The target was an EthD family reductase from Nitriliruptoria.

Target sequence: MQSERPPDEAAPEGDVMARFVALYPKPDDVEAFDEYYRTTHLPIAKSWPGMTAYTVTRFSATPRGTEAPYYLMAVAEWQTDEEMAAALRSDAGVASARDAKMMASQFGVTPTMMLGDVF

Starting minibinder sequence: SEAEFEALLAEQRKELAKAKNDNEVEDVMQSVLDDNPGLTAKQIIRVIMVMMEHILHNELEPDDQ

Predicted starting complex, target first:
Amino acid sequence: MQSERPPDEAAPEGDVMARFVALYPKPDDVEAFDEYYRTTHLPIAKSWPGMTAYTVTRFSATPRGTEAPYYLMAVAEWQTDEEMAAALRSDAGVASARDAKMMASQFGVTPTMMLGDVF
Amino acid sequence: SEAEFEALLAEQRKELAKAKNDNEVEDVMQSVLDDNPGLTAKQIIRVIMVMMEHILHNELEPDDQ
């Protein structure tokens, strides 16, 4: 296995930031889910090392007033892929995954996880 | 090469299927990273994400057993 990064890309000139995104479908008991997320999951997620930003959005509806396809989105951001890898690999990253499993079991929702960067 | 990395992930998934608990799941991921120190950051992220997917889906879908 070898690095695919060319030497002249070692320091990108633009605002290229790595993102981890979790999208949660709507739980049946939104009040209980929100309380658990705010009081238990969020402190764990905020302990991820090296993040430049961490935001959580609750969705209410589509522009047509129908139910949104997701209820809640968490976005974590790091300056580089290396910092993101270190955070996900850390004790805090592992604790977040175990807590997401607990939320899935307790509230019946499993996040869709996605990787991305700033466009 | 990409083919070698995809084979590595396939082997990780096979080992994950044998894990009995979350500690063993983490051990599989850690062994892949320890045994392959030349992985890029993007590749490391993918190895971790395969572990996370396994943790999340194997606890919520009982008929996956």
């Amino acid at each position: 296995m070898q690095s695919e990064r060319p030497p002249d890309e070692a320091a990108p000139e633009g605002d290229v930031m790595a993102r981890f995104v979790a999208l949660y479908p709507k739980p049946d008991d939104v009040e209980a889910f929100d309380e658990y997320y705010r009081t238990t999951h969020l402190p764990i997620a905020k302990s991820w090392p090296g993040m430049t930003a961490y935001t959580v959005t609750r969705f209410s509806a589509t522009p047509r007033g129908t139910e949104a396809p997701y209820y809640l989105m968490a976005v974590a951001e790091w300056q580089t892929d290396e910092e993101m890898a270190a955070a996900l690999r850390s004790d805090a990253g592992v604790a977040s995954a175990r807590d997401a499993k607990m939320m899935a079991s307790q509230f019946g929702v499993t996040p869709t996880m996605m990787l991305g960067d700033v466009f | 090469s990409e083919a070698e990395f995809e084979a590595l992930l396939a082997e990780q998934r096979k080992e994950l299927a044998k894990a009995k608990n979350d500690n063993e799941v983490e051990d599989v991921m850690q062994s892949v990273l320890d045994d392959n120190p030349g992985l890029t950051a993007k590749q490391i992220i993918r190895v971790i994400m395969v572990m996370m997917e396994h943790i999340l889906h194997n606890e919520l879908e009982p008929d996956d057993q």

Every structure and outcome described here was computed, and none came from a binding experiment.

Step 1 applied K42E+E53L+I55V+L60F to the starting binder, the first parent, and the variant ranked far lower. In the parent's third helix, K42 formed a salt bridge with target D81, E53 lay against target M113 and I55 against target K101, while loop residue L60 had no regular partner. The variant could not be placed reliably on the target, so its contacts were unknown and no single mutation could be blamed.

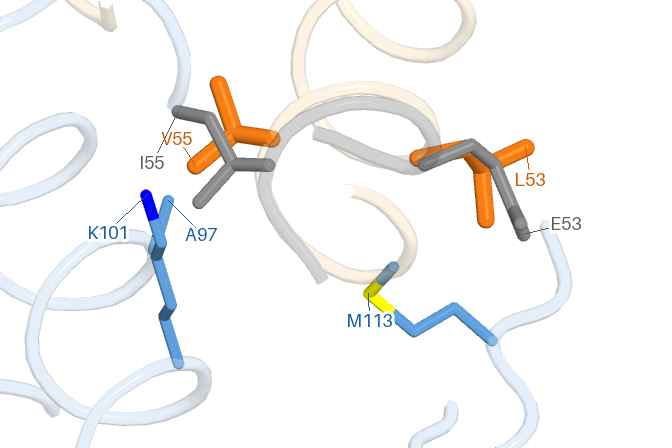
Binder mutations I55V and E53L, with old side chains in gray, new ones in orange, and target A97, K101 and M113 in blue. These views use one predicted model apiece and draw its polar contacts as dashes; the text follows the consensus of the predictions, so the two can differ.

In step 2, E26M left the ranking about level, and the parent was retained. On the second helix, the glutamate had touched target V94 and paired with target R98; methionine kept only the V94 contact. Binder D22, N23 and I55 also lost their links to target R98 and K101, while I48 reached target A85 and L56 reached target T110. The added packing may have offset the lost polar interactions.

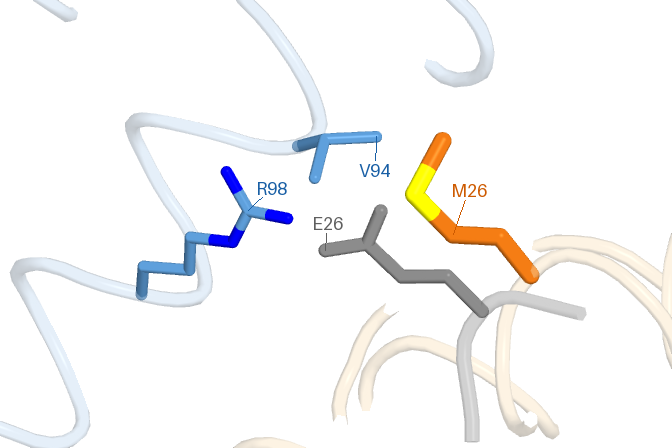
E26M on the binder, beside target V94 and R98.

L56Y, in step 3, was predicted to weaken binding. This third-helix leucine sat among target A100, K101, P111 and M113. Tyrosine exchanged the K101 contact for one with target T110, and binder L33 came away from target R89. A flat ring with a polar tip probably fitted this largely nonpolar patch less well than the compact leucine.

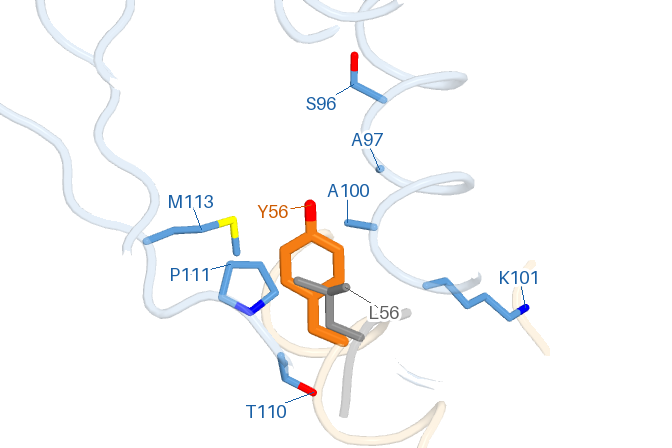
L56Y among target residues including A100, K101, T110, P111 and M113.

Step 4, F5Y, made no appreciable difference to predicted binding and was not kept. Neither phenylalanine nor tyrosine at this first-helix position made lasting contact with the target, so the added hydroxyl apparently had little to contribute.

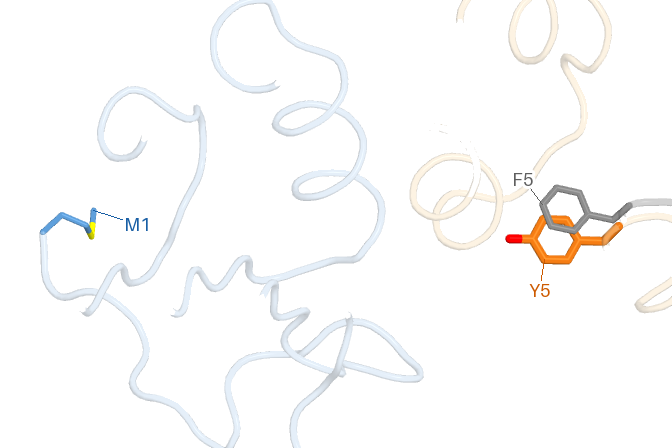
F5Y on the binder, shown with target M1.

With F5R+L39F+K42G+E59Y in step 5, the design ranked lower. Binder position 5 and loop position 39 had no consistent target partner before or after, and loop residue E59 gave up only a glancing contact with target K101. Glycine at 42, however, removed both the packing and the salt bridge with target D81. That was the most visible loss, although effects of the other mutations on the binder's fold could not be excluded.

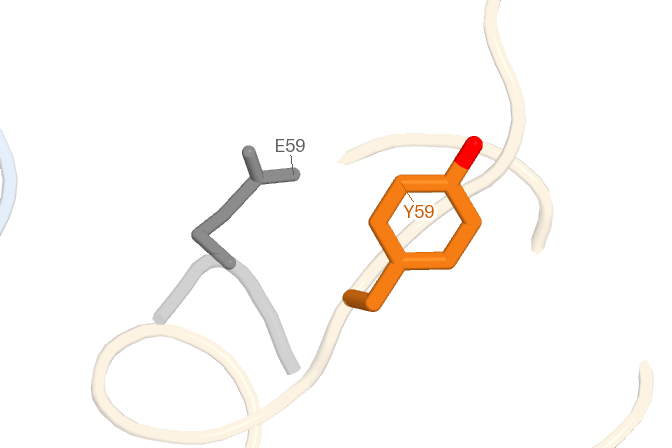
E59Y, with the old binder superimposed on the new pose and no target residue near enough to draw.

Step 6 tested Q30I, which ranked alongside the parent and was set aside. The second-helix glutamine only grazed target R89, and isoleucine found no stable contact. Little was lost, and a nonpolar side chain brought nothing in return.

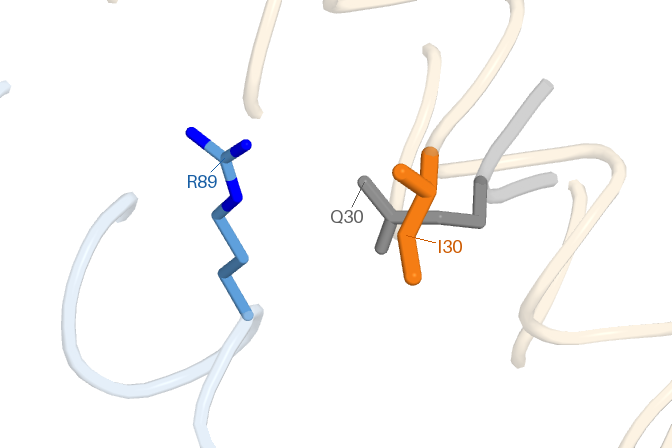
Q30I on the binder, shown with target R89.

In step 7, K42E alone was predicted to bind worse. Lysine had rested against target D81 and paired with its charge, whereas glutamate hardly reached it. The hydrogen bond from binder N23 to target R98 and the contact of L33 with target R89 also disappeared. Replacing attraction with repulsion was the likely cause, consistent with the lower ranks in steps 1 and 5, where this lysine was also removed.

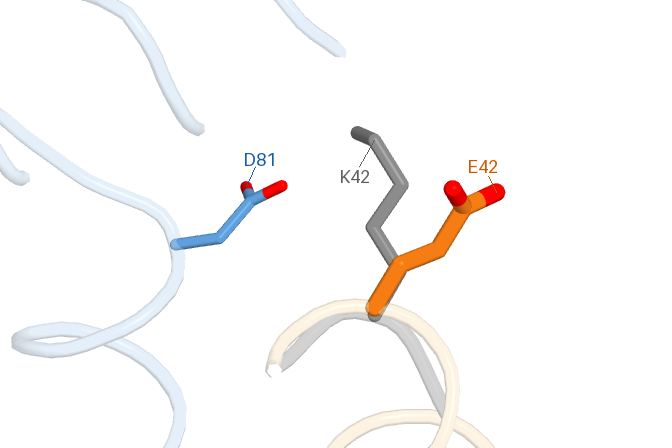
K42E on the binder, next to target D81.

Step 8 introduced L56W, and the design ranked lower. Tryptophan retained target K101 and M113 and picked up T110, but lost A100 and P111, and binder L33 again left target R89. Together with the tyrosine result, this suggested that the site suited a medium aliphatic side chain better than a large aromatic one.

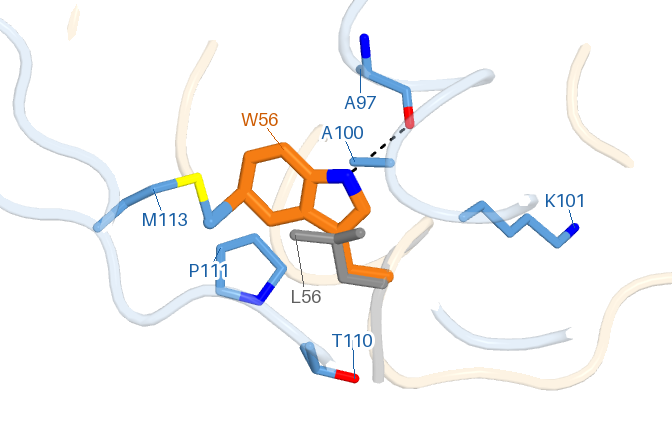
L56W with target A97, A100, K101, T110, P111 and M113.

M49W, in step 9, was predicted to weaken binding greatly. From the middle of the third helix, methionine reached F20, M113 and L115, a hydrophobic group on the target's strands. Tryptophan lost the L115 contact, the binder shifted on the target, and its L33 parted from target R89. A flexible, unbranched chain could presumably settle where a rigid double ring could not, so hydrophobic character alone was not enough.

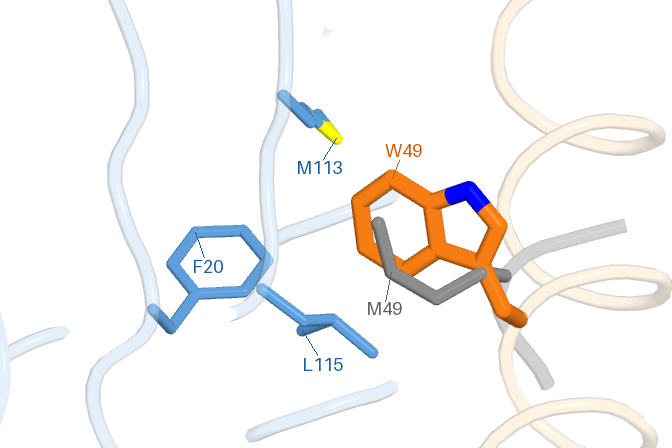
M49W facing target F20, M113 and L115.

In step 10, I45R ranked below the parent. The third-helix isoleucine had covered target D81, M84, A85 and L115. Arginine gave up M84 and A85 and formed salt bridges with target D81 and D117. Other contacts appeared, including a bridge from binder K42 to target D117, but D22, N23 and E26 on the second helix lost their polar links to target K101 and R98. The new charge pairs apparently did not repay those losses and the reduced nonpolar packing.

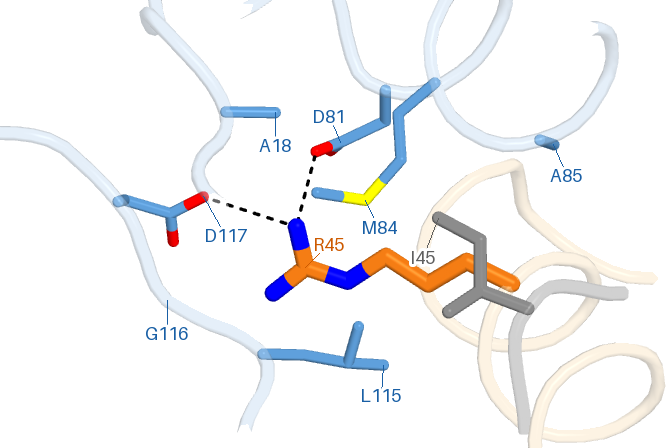
I45R among target residues including D81, M84, A85, L115 and D117.

Step 11, I48V, was predicted to strengthen binding, and this variant became the parent. Valine lay against target L88 and R89 from the third helix just as isoleucine had, so the contacts did not explain the gain. A side chain shorter by one carbon may simply have fitted more comfortably.

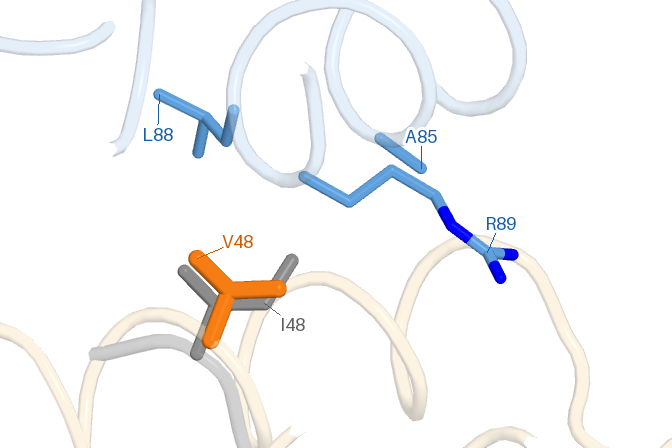
I48V beside target A85, L88 and R89.

Step 12 combined A41Y+V48M+M49L+E53W, all on the third helix, and the result ranked lower. Y41 added a contact with target A85 and a hydrogen bond to target E82, M48 and W53 kept their predecessors' partners, and L49 lost target M113. Nearby, binder M52 traded target L88 and G93 for F20. Three larger side chains on one helix may have disturbed its seating, but their effects could not be separated from that of M49L.

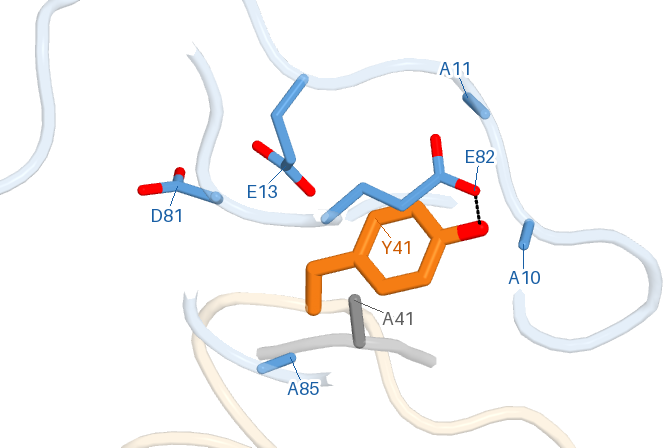
A41Y with nearby target residues, including D81, E82 and A85.

In step 13, Q30R ranked higher and was carried forward. Where glutamine had merely brushed target R89, arginine donated a hydrogen bond to that residue's backbone and formed a salt bridge with target D91. Its length and positive charge probably supplied what isoleucine had lacked in step 6. The gain came even though binder E26 now lay near the like charge of target D91.

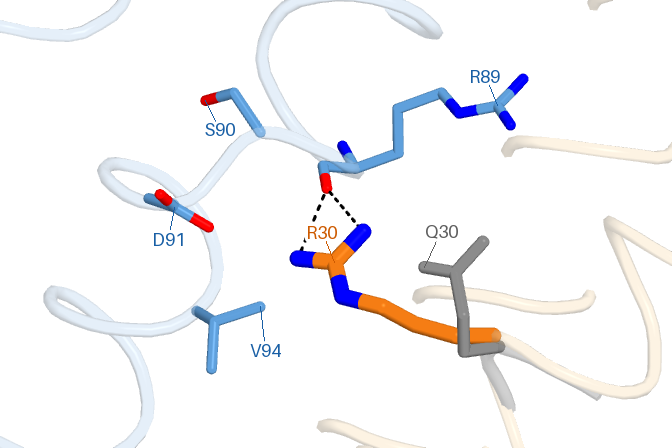
Q30R with target R89, S90, D91 and V94.

I44P, in step 14, left predicted binding essentially unchanged, so the parent stayed. The third-helix isoleucine had leaned on target A85, which proline scarcely reached. Binder A41 lost target D81 and E82, and D22 stopped packing against target K101, while M29 gained target R89 and K42 gained target L115 and G116. These changes may have balanced out, and proline is often tolerated near the start of a helix.

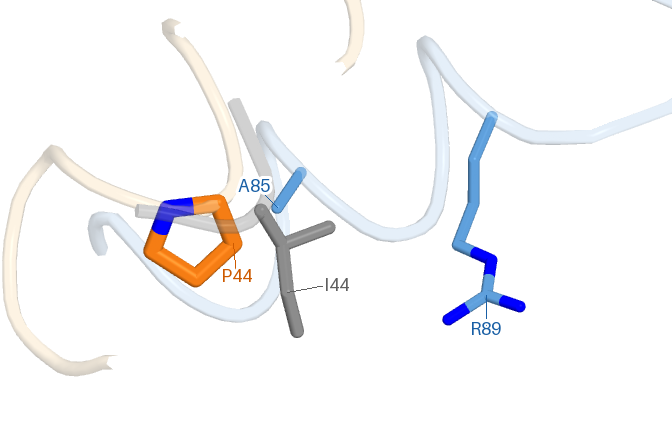
I44P shown with target A85 and R89.

Step 15 tried A41L, and the design was predicted to bind much worse. At the start of the third helix, leucine touched target D81 and E82 as alanine had, but neighbouring binder K42 lost both its packing and its salt bridge with D81. Binder D22 also moved its packing from target K101 to R98. The extra bulk seemed to have disrupted the lysine's pairing, a reminder that a mutation can keep its own contacts while costing a neighbour's.

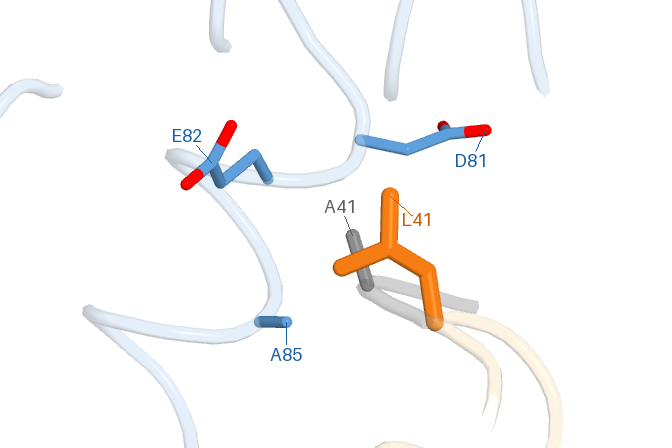
A41L beside target D81, E82 and A85.

In step 16, D22A+R30Y+A41L+E59A ranked far below the parent. A22 touched target R98 but lost the salt bridge to target K101, and Y30 kept the hydrogen bond to the backbone of target R89 but not the bridge to D91. Contacts at binder positions 41 and 59 were unchanged, while N23 and E26 lost their polar links to target R98. A41L had been very damaging alone and probably contributed, but the share of the other mutations remained unknown.

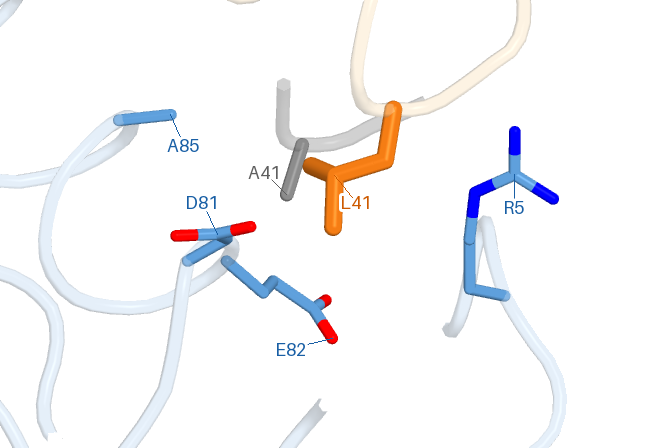
A41L in the combined variant, with target R5, D81, E82 and A85.

Step 17 applied N21T+D22F+E26V+I55S, which was predicted to bind better and became the parent. Loop position 21 still had no regular target partner. F22 replaced the aspartate's polar bonds with packing across target A97, R98 and K101, the latter two offering long aliphatic stems. V26 kept target V94 and shed both the bridge to target R98 and the like-charge approach to D91. S55 exchanged packing on target A97 and K101 for a backbone hydrogen bond with K101.

The binder's tail also engaged: N58 made a backbone hydrogen bond with target K101, L60 lay against the same lysine, and D63 paired with target R98. Meanwhile binder R30 lost its hydrogen bond to target R89, and M52 left target L88 and G93. Broader nonpolar cover and relief of repulsion were plausible reasons for the gain, but it belonged to the four mutations together.

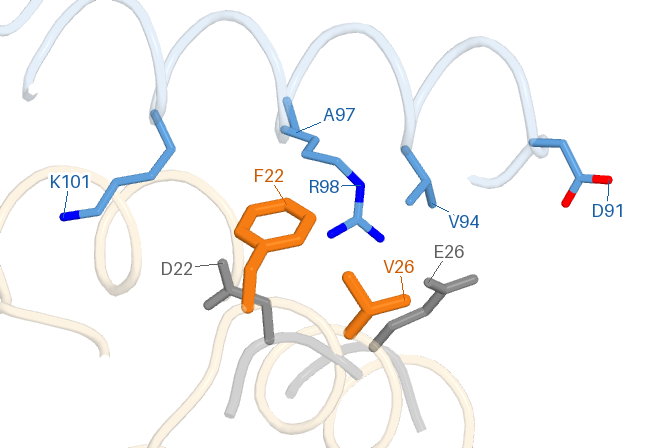
D22F and E26V with target D91, V94, A97, R98 and K101.

N58H, in step 18, ranked about the same and was not adopted. Histidine preserved this loop position's backbone hydrogen bond with target K101, an interaction that probably depended little on the side chain.

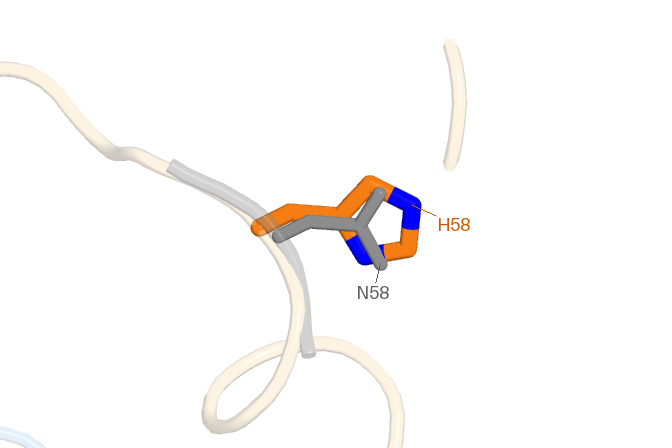
N58H on the binder, with no target residue close enough to be drawn.

The best design overall was the parent from step 17. It carried N21T+D22F+E26V+Q30R+I48V+I55S and ranked far higher than the starting binder.

Final sequence: SEAEFEALLAEQRKELAKAKTFNEVVDVMRSVLDDNPGLTAKQIIRVVMVMMEHSLHNELEPDDQ

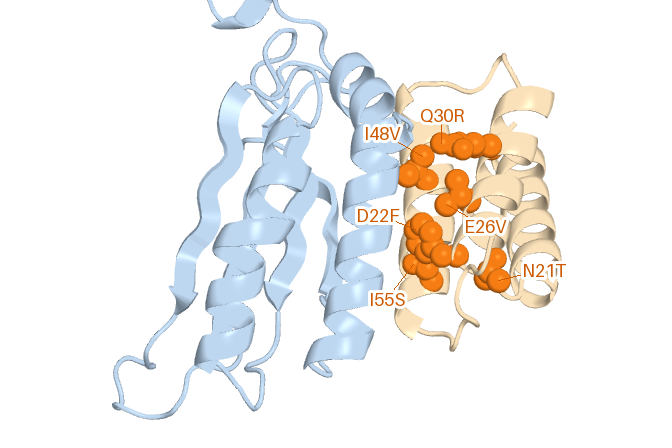
The whole final complex, with the target in pale blue, the binder in pale orange, and side chains that differ from the start as orange spheres.

The predictions favored a binder whose third helix laid moderately sized nonpolar side chains on the target's hydrophobic surface. Binder I45 covered target M84, A85, L88 and L115; V48 met target L88 and R89; M49 and M52 reached target F20 and M113; and L56 sat on target A100, P111 and M113. At the margins they favored a small residue at binder position 41 and positive charges facing the target's acids, with K42 opposite D81 and R30 opposite D91. Along the target helix bearing V94, A97, R98 and K101, they favored nonpolar F22 and V26, tested only together with T21 and S55, with polar support from binder N23 and the tail.

They disfavored large aromatic rings at binder positions 49 and 56, arginine at 45, added bulk at 41, and loss or reversal of the positive charge at 42. The single mutations tried at 5, 44 and 58 made little difference. In the modelled hydrophobic core of this interface, fit appeared to matter more than added size.